# Side-chain changes at a nanobody interface with a PadR-family protein

The starting design is a 124-residue nanobody (VHH) for which no reliable pose is predicted on the target, a bacterial transcription regulator PadR N-terminal domain-containing protein. All structures and binding outcomes here come from computation, not experiment.

Target sequence: MRISPQTIAVLNALQKSSKGWTHGYELSKVTGLKSGTLYPILVRLHDEGWLEAKWEPSREQGRPPRHLYRITAAGSSESKEILQLGEAKRRTQRLAYER

Starting design: QVQLQESGGGLVQAGGSLRLSCTVSGRTRSPNGIGWFRQAAGKGREFVAAMRWGDDEAYHTDSVKGRFTISKDSAKNTMYLQMNSLKPEDTAVYYCAHDPGLGYDGGYGGFDNWGQGTQVTVSS

Backbone model:
């Protein structure tokens, strides 16, 4: 899967959830990503098995349920690896620049 | 832009069945789903059921659970609402609406595009 800065932002937001589940609207708010960018990322993460999703029933009758999203163990592990790779890349660039 | 067209409405006797179709055109690769809503004369729109394209998770409101079943045919970009054991109280205009994955936020705000509606009339 291709990893963009926007995808990293979504993964970080998912990892920071204190209860593991995050509403789709909250992800948009936290990342600053609009639906046209956010939801293709969520689909790709779900297709890769890095993300799971479910419905949360509405407390109000006649209202649609909410979407909840949670990073999986695989997604959490891959996110950490991606961050470590990015840090190593920045470190390599930094060392080259100091020369 | 997603465009939606409902079909399959009509007149049916109580206890009967209808299957509504919602055909989606335009860009459909998002993690989005389709929600079905209905609006009886003189009332506001109410949520009926929803399903995502990306998985098989479906949700049905309590008043139709066990009687209505949402399903999909991804090859045809079509979602269906199978309505069984119909009651006069199910009489309404039925709308499908596109869910871009935000979900409910205090109103219909998570559903961004709507079909024109199809009338379902259930006679006693």
């Amino acid at each position: 899967m291709r990893i963009s800065p926007q995808t990293i932002a979504v993964l970080n937001a998912l990892q920071k959830s204190s209860k593991g589940w995050t509403h789709g609207y909250e992800l948009s708010k936290v990342t600053g990503l609009k639906s046209g960018t956010l939801y293709p990322i969520l689909v790709r993460l779900h297709d890769e098995g890095w993300l799971e999703a479910k419905w949360e029933p509405s407390r109000e009758q006649g209202r649609p349920p909410r979407h909840l999203y949670r990073i999986t163990a695989a997604g959490s592990s891959e996110s950490k690896e991606i961050l470590q790779l990015g840090e190593a890349k920045r470190r390599t660039q930094r060392l080259a620049y100091e020369r | 832009q997603v465009q939606l067209q409902e079909s399959g409405g009509g007149l049916v006797q109580a206890g009967g069945s209808l299957r509504l179709s919602c055909t989606v055109s335009g860009r459909t690769r998002s993690p989005n789903g389709i929600g079905w809503f209905r609006q009886a004369a003189g009332k506001g729109r109410e949520f009926v059921a929803a399903m995502r394209w990306g998985d098989d998770e479906a949700y049905h409101t309590d008043s139709v659970k066990g009687r209505f079943t949402i399903s999909k045919d991804s090859a045809k970009n079509t979602m269906y609402l199978q309505m069984n054991s119909l009651k006069p109280e199910d009489t309404a205009v039925y709308y499908c609406a596109h869910d871009p994955g935000l979900g409910y936020d205090g109103g219909y705000g998570g559903f961004d595009n709507w079909g024109q509606g199809t009338q379902v009339t259930v006679s006693s």

Residues are numbered sequentially along each chain, not by an antibody scheme. Every change is to the binder, and each variant is made from, and compared with, the best design so far.

## Y59→R and F111→I

The first variant puts a positive charge in CDR2 with Y59→R and trims a CDR3 aromatic with F111→I. Neither original residue has dependable contacts. The modelled interface deteriorates, and both changes are dropped. The pose remains uncertain, so contacts cannot explain the decline.

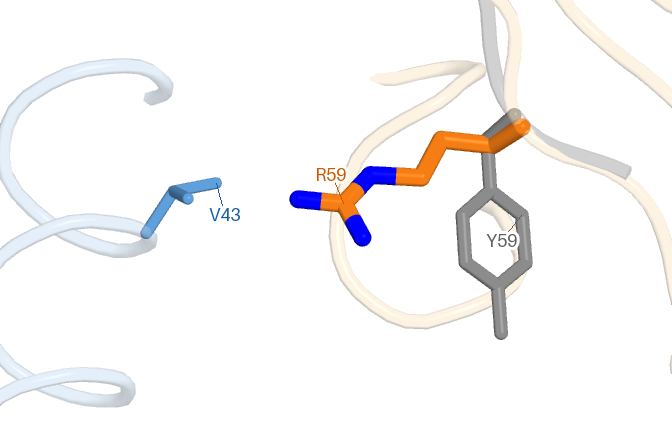
Y59→R near target V43, with the old binder laid onto the new pose; close-ups show old side chains in gray, new ones in orange and target residues in blue. Only one of the repeated predictions is pictured each time, with dashes for its possible hydrogen bonds; some don't hold up in repeat predictions, and the text doesn't count them.

## Y59→I, Y104→S and G107→P

Y59→I in CDR2 is combined with Y104→S and G107→P in CDR3, again at positions without established contacts. The modelled interface improves greatly, and all three changes are carried forward.

A defined pose emerges, with I59 packed against target W55, P57 and P65. S104 only grazes target R66, and P107 grazes R63 and P64. Isoleucine plausibly suits the nonpolar tryptophan and proline rings, while the new proline may stiffen CDR3, but the contributions cannot be separated.

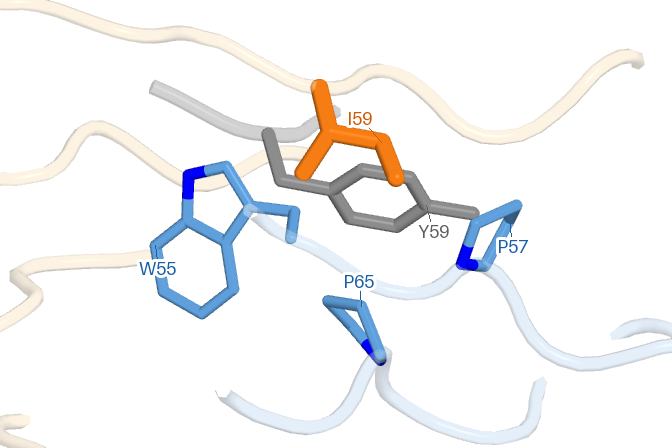
Y59→I with target W55, P57 and P65.

## G33→M, D55→F and I59→L

Binder G33 in CDR1 brushes target W55, binder D55 in CDR2 lightly touches target H46 and A53, and I59 sits on its three rings. With G33→M, D55→F and I59→L, the modelled interface deteriorates sharply, and none is kept.

F55 reaches target Y39, L42, V43, H46, A53, H67 and Y69. M33 packs on target W55, and L59 loses P57. Meanwhile binder R29, S30 and P31 lose packing on the target helix carrying V43 and H46, so the added bulk may displace CDR1.

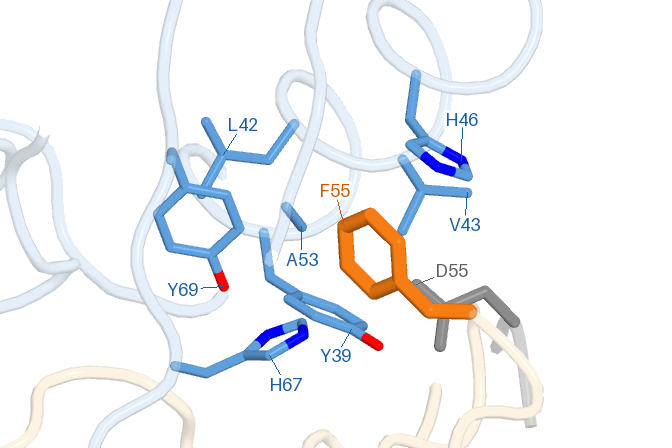
D55→F with target Y39, L42, V43, H46, A53, H67 and Y69, the old binder laid onto the new pose.

## L102→V

L102 in CDR3 packs on target S35 and L38 and shares a backbone hydrogen bond with Y25. After L102→V the modelled interface is essentially unchanged, and leucine stays. Valine preserves these contacts and adds target Y39, suggesting that either aliphatic side chain serves in this pose.

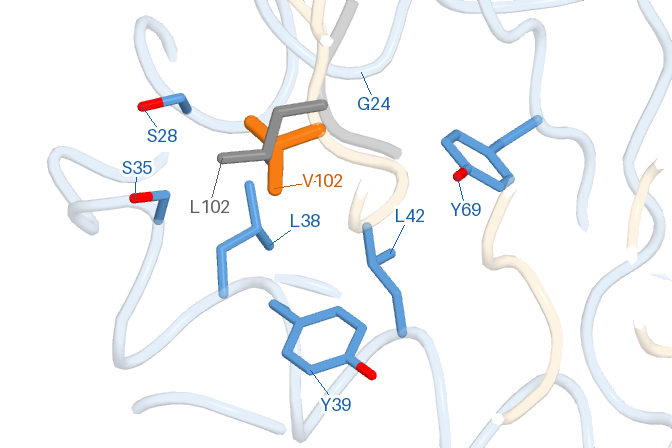
L102→V with target residues including S35, L38 and Y39.

## G33→P

G33→P places a rigid ring in CDR1, where glycine scarcely meets target W55. The modelled interface deteriorates, so glycine is retained. P33 packs on target W55 and H67, but CDR1 contacts rearrange and binder R52 loses its hydrogen bond to H67. The position may need glycine's small size or backbone freedom.

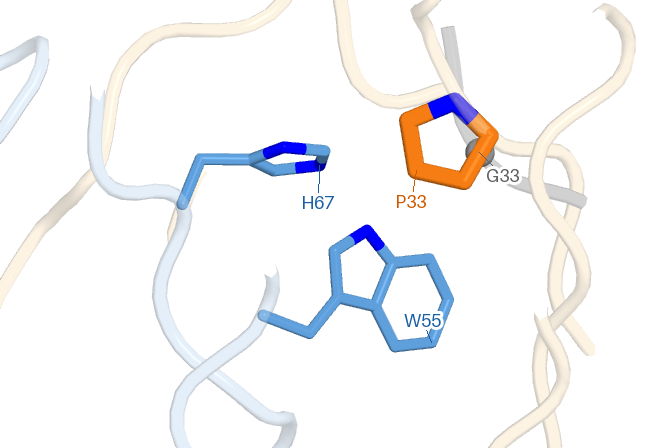
G33→P with target W55 and H67.

## P31→V, R52→W and G109→F

P31 in CDR1 rests on target Y39, V43 and Y69. R52 in CDR2 lies along target A53, K54 and W55, hydrogen bonding to the K54 backbone and to H67, while G109 in CDR3 skims target P64. P31→V, R52→W and G109→F together make the modelled interface deteriorate severely, and are discarded.

The variant has no reliable pose. Two added aromatics and the removal of arginine's hydrogen-bond donors could disrupt the fit, though no single cause is identifiable.

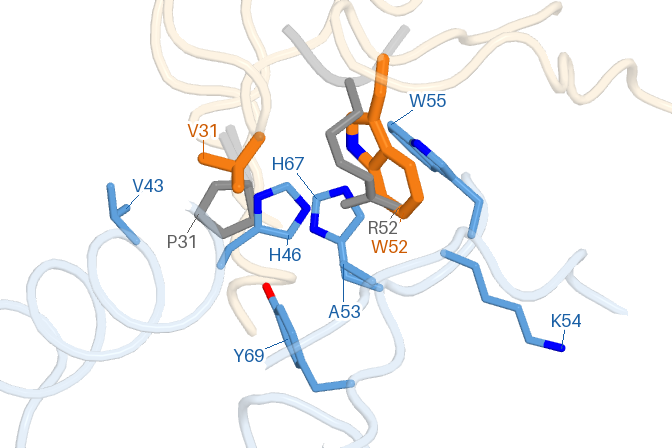
R52→W and P31→V with target V43, H46, A53, K54, W55, H67 and Y69.

## G103→E

G103→E adds an acidic side chain at a CDR3 position in faint contact with target Y25 and H67. The modelled interface holds about level, and the change is not adopted. E103 packs on target G24 and binder P31 gains target H46, but L102 loses its Y25 hydrogen bond and L38 packing. Gains and losses appear to cancel.

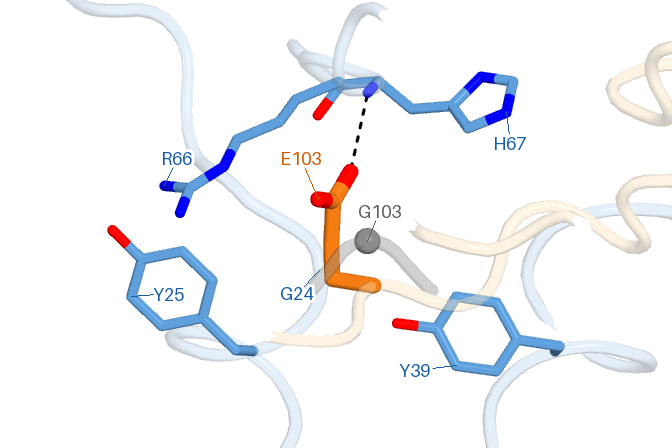
G103→E with target G24, Y25, Y39, R66 and H67.

## L102→P

L102→P replaces the leucine that packs on target S35 and L38 and bonds to the Y25 backbone. The modelled interface improves, making this the best design so far.

The pose shifts, and P102 settles against target L42, V43, H46 and Y69, a largely nonpolar patch suited to its ring. CDR1 gives up some packing there, while framework F47 and T61 of the binder engage the target loop at Q61 and G62. The gain probably reflects this whole repositioning.

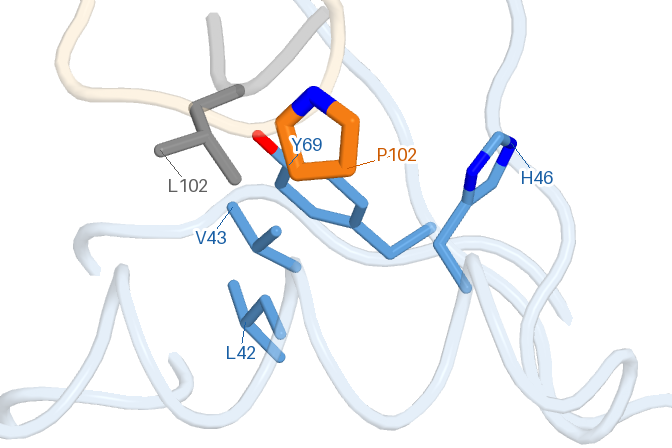
L102→P with target L42, V43, H46 and Y69, the old binder laid onto the new pose.

## G101→L and D105→E

In CDR3, the G101 backbone hydrogen bonds to target H67. D105 packs on target R66 and H67 and bonds to both the backbone and side chain of H67. G101→L with D105→E improves the modelled interface, and both are carried forward.

L101 covers target A53, K54 and H67, while E105 retains the packing and the bond to the H67 backbone. Binder D99 and F111 also gain packing. Leucine may fill unused space over the target strands, although neither change is tested alone.

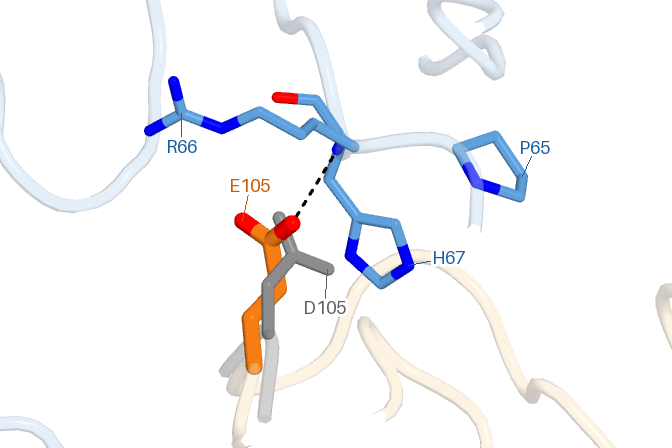
D105→E with target P65, R66 and H67.

## R52→K, G103→Y and F111→W

R52 now bonds to the target A53 backbone and packs on W55. The G103 backbone bonds to target H67 and Y69, and F111 contacts target W55, P64 and P65. Under R52→K, G103→Y and F111→W, the modelled interface deteriorates markedly, and all are set aside.

K52 keeps arginine's contacts, but Y103 trades its hydrogen bonds for packing on target Y39, and W111 loses P65. The pose moves and framework contacts with target Q61 and G62 are lost, possibly because the larger rings do not fit.

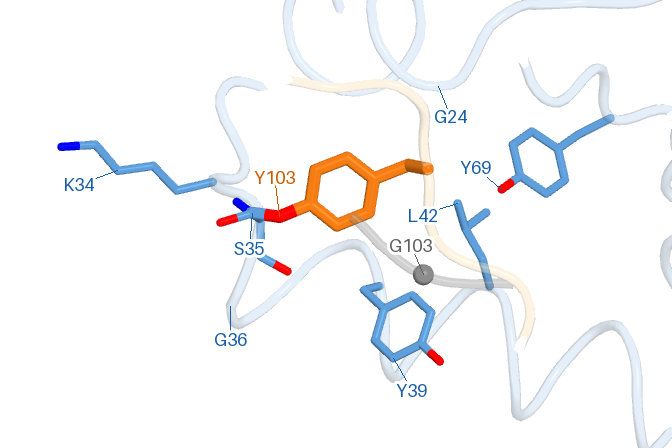
G103→Y with target residues including Y39, L42 and Y69, the old binder laid onto the new pose.

## L101→I, E105→I and P107→A

L101→I, E105→I and P107→A all alter CDR3. Beforehand, L101 covers target A53, K54 and H67, E105 engages R66 and H67, and P107 just reaches P64. The modelled interface deteriorates, and the previous residues remain.

I101 exchanges target K54 for W55, A107 still grazes P64, and binder S104 leaves target Y39. I105 loses R66 and the bond to the H67 backbone. Removing a carboxylate beside an arginine is a plausible cost, but is not isolated.

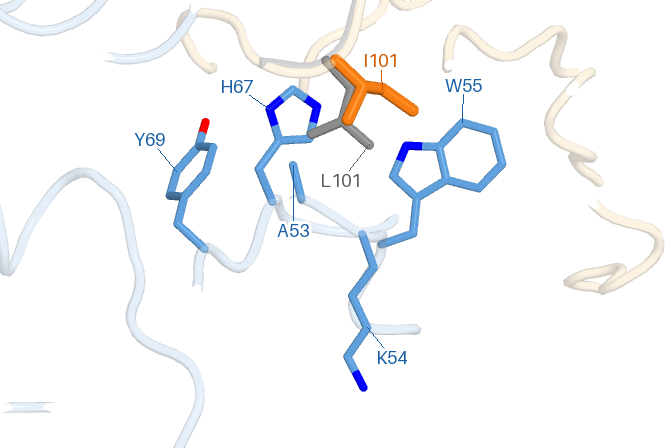
L101→I with target A53, K54, W55, H67 and Y69.

## G33→W

G33→W puts the largest side chain where glycine makes only glancing contact with target W55. A large deterioration of the modelled interface follows, and the change is dropped. The two tryptophans pack together, but binder R52 and T61 lose hydrogen bonds and I59 loses target P57. The indole probably wedges neighboring contacts apart.

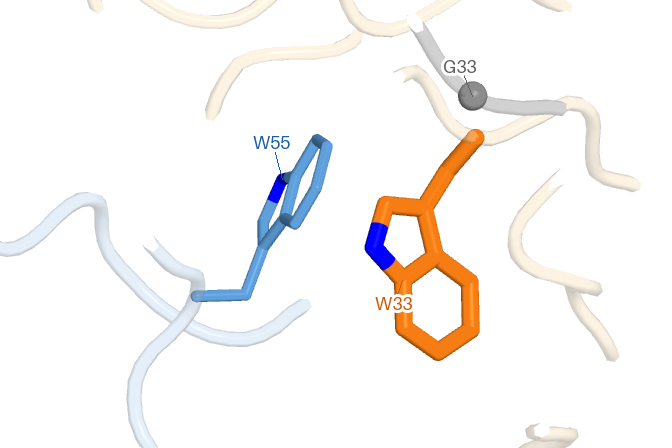
G33→W with target W55.

## G33→L, R52→Y and E105→L

G33→L and R52→Y change two neighbors of target W55, of which R52 also bonds to the A53 backbone. E105→L replaces the glutamate on target R66 and H67. The modelled interface deteriorates steeply, and none is retained.

L33 and Y52 pack on target W55 and L105 on H67, but the hydrogen bonds from positions 52 and 105 disappear. Binder A50 loses target W55, and T61 loses Q61. Crowding at position 33 and lost polar contacts could both contribute.

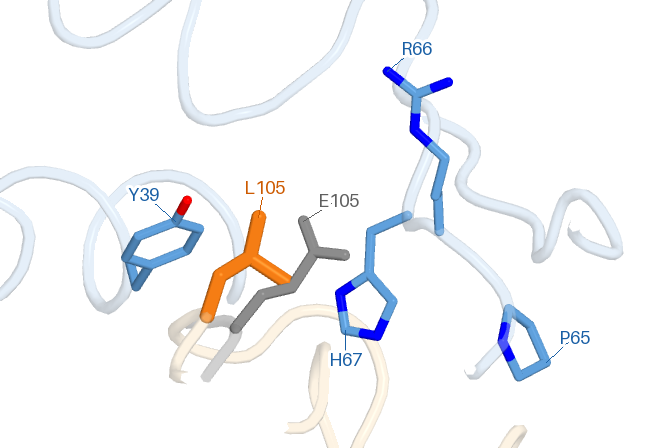
E105→L with target Y39, P65, R66 and H67.

## R52→S

R52→S shortens the residue that packs on target W55 and bonds to the A53 backbone. The modelled interface shows no clear change, and arginine stays. S52 keeps the packing without the bond, and binder L101 gains target Y69. Arginine's charge and hydrogen bond therefore seem dispensable in this pose.

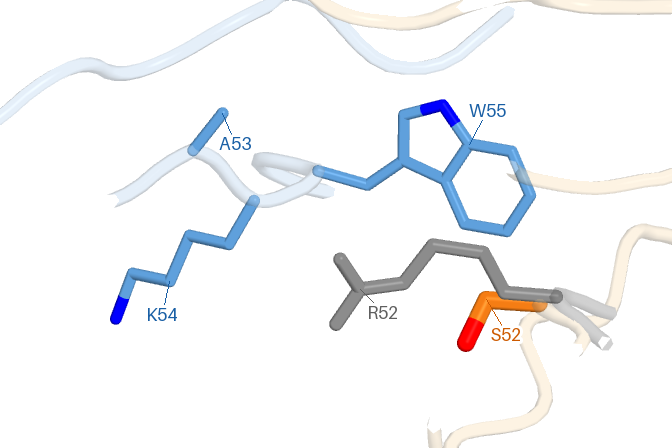
R52→S with target A53, K54 and W55.

## P102→I

P102 occupies the patch formed by target L42, V43, H46 and Y69. With P102→I the modelled interface improves, and this variant becomes the best design so far.

I102 touches the same four residues. Neighboring L101 gains backbone hydrogen bonds to target H67 and Y69, though it loses packing on H67 and binder F111 loses target P64. Isoleucine may fill the patch while freeing the backbone from proline's constraint.

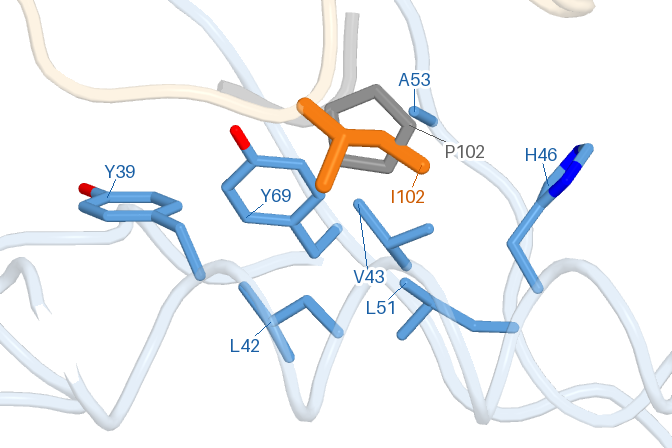
P102→I with target residues including L42, V43, H46 and Y69.

## G110→E

G110 in CDR3 lies at the edge of contact with target H67. G110→E causes the modelled interface to deteriorate strongly, and is not kept. E110 finds no stable partner, the pose shifts, and binder P31 and T61 lose contacts with target H46 and Q61, respectively. Glycine may permit a loop shape that glutamate cannot support.

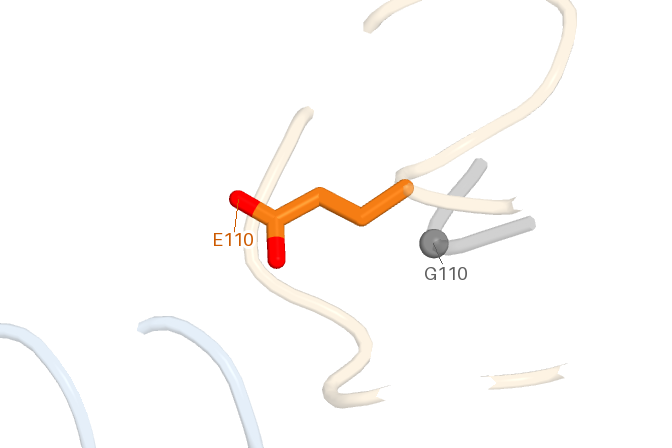
G110→E, with the old binder laid onto the new pose and no target residue near enough to draw.

## F111→W

F111→W, made alone, enlarges the CDR3 ring lying on target W55 and P65. The modelled interface deteriorates substantially, so phenylalanine remains. W111 packs only on target P64, and in the shifted pose binder T61 loses Q61 and G62. The indole seems too large for this space, consistent with the earlier variant containing it.

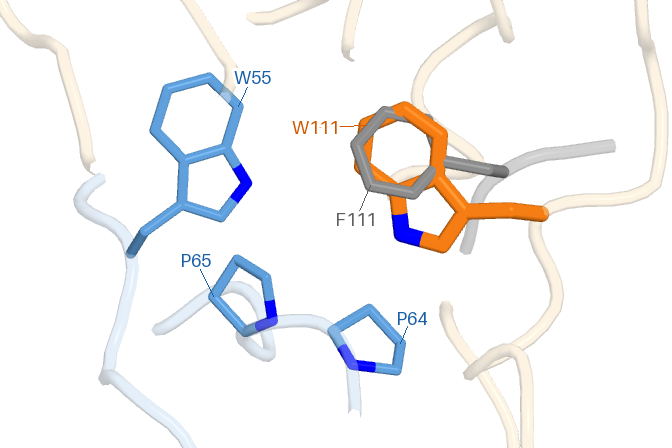
F111→W with target W55, P64 and P65, the old binder laid onto the new pose.

## The final design

The best design overall is the P102→I variant. Relative to the start it carries Y59→I, G101→L, L102→I, Y104→S, D105→E and G107→P, and its modelled interface is greatly improved and confidently predicted.

Final design: QVQLQESGGGLVQAGGSLRLSCTVSGRTRSPNGIGWFRQAAGKGREFVAAMRWGDDEAIHTDSVKGRFTISKDSAKNTMYLQMNSLKPEDTAVYYCAHDPLIGSEGPYGGFDNWGQGTQVTVSS

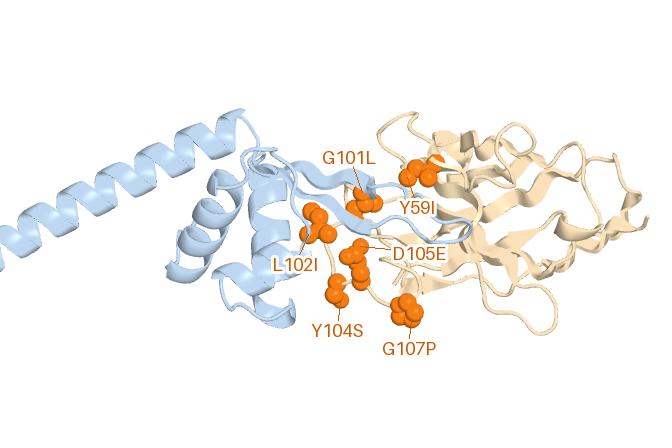
The final complex, with the target in pale blue, the binder in pale orange and side chains that differ from the start as orange spheres.

## What the target wants from a binder

The predictions favor well-fitted nonpolar side chains on two surfaces. Around target W55 and the prolines P57 and P65, these are isoleucine at binder position 59 and phenylalanine at 111, with L101 spanning target A53 to W55. On target L42, V43, H46 and Y69, isoleucine at binder position 102 is preferred to proline.

Polar contacts complete the modelled interface. The backbones of binder L101 and G103 bond to target H67 and Y69, binder D99 bonds to W55 and H67, and an acidic residue at 105 lies against R66 and H67. Binder R29 forms a salt bridge with target D47. Framework F47 and T61 hold the target loop around Q61 and G62, and loss of T61's contacts recurs in large declines.

The predictions favor keeping glycine at binder positions 33 and 110 and avoiding tryptophan at 111, while position 52 tolerates serine. Tyrosine at 103 and nonpolar residues at 105 look unfavorable, though they appear only alongside other changes. Extra local packing is not predicted to help when it costs established contacts elsewhere.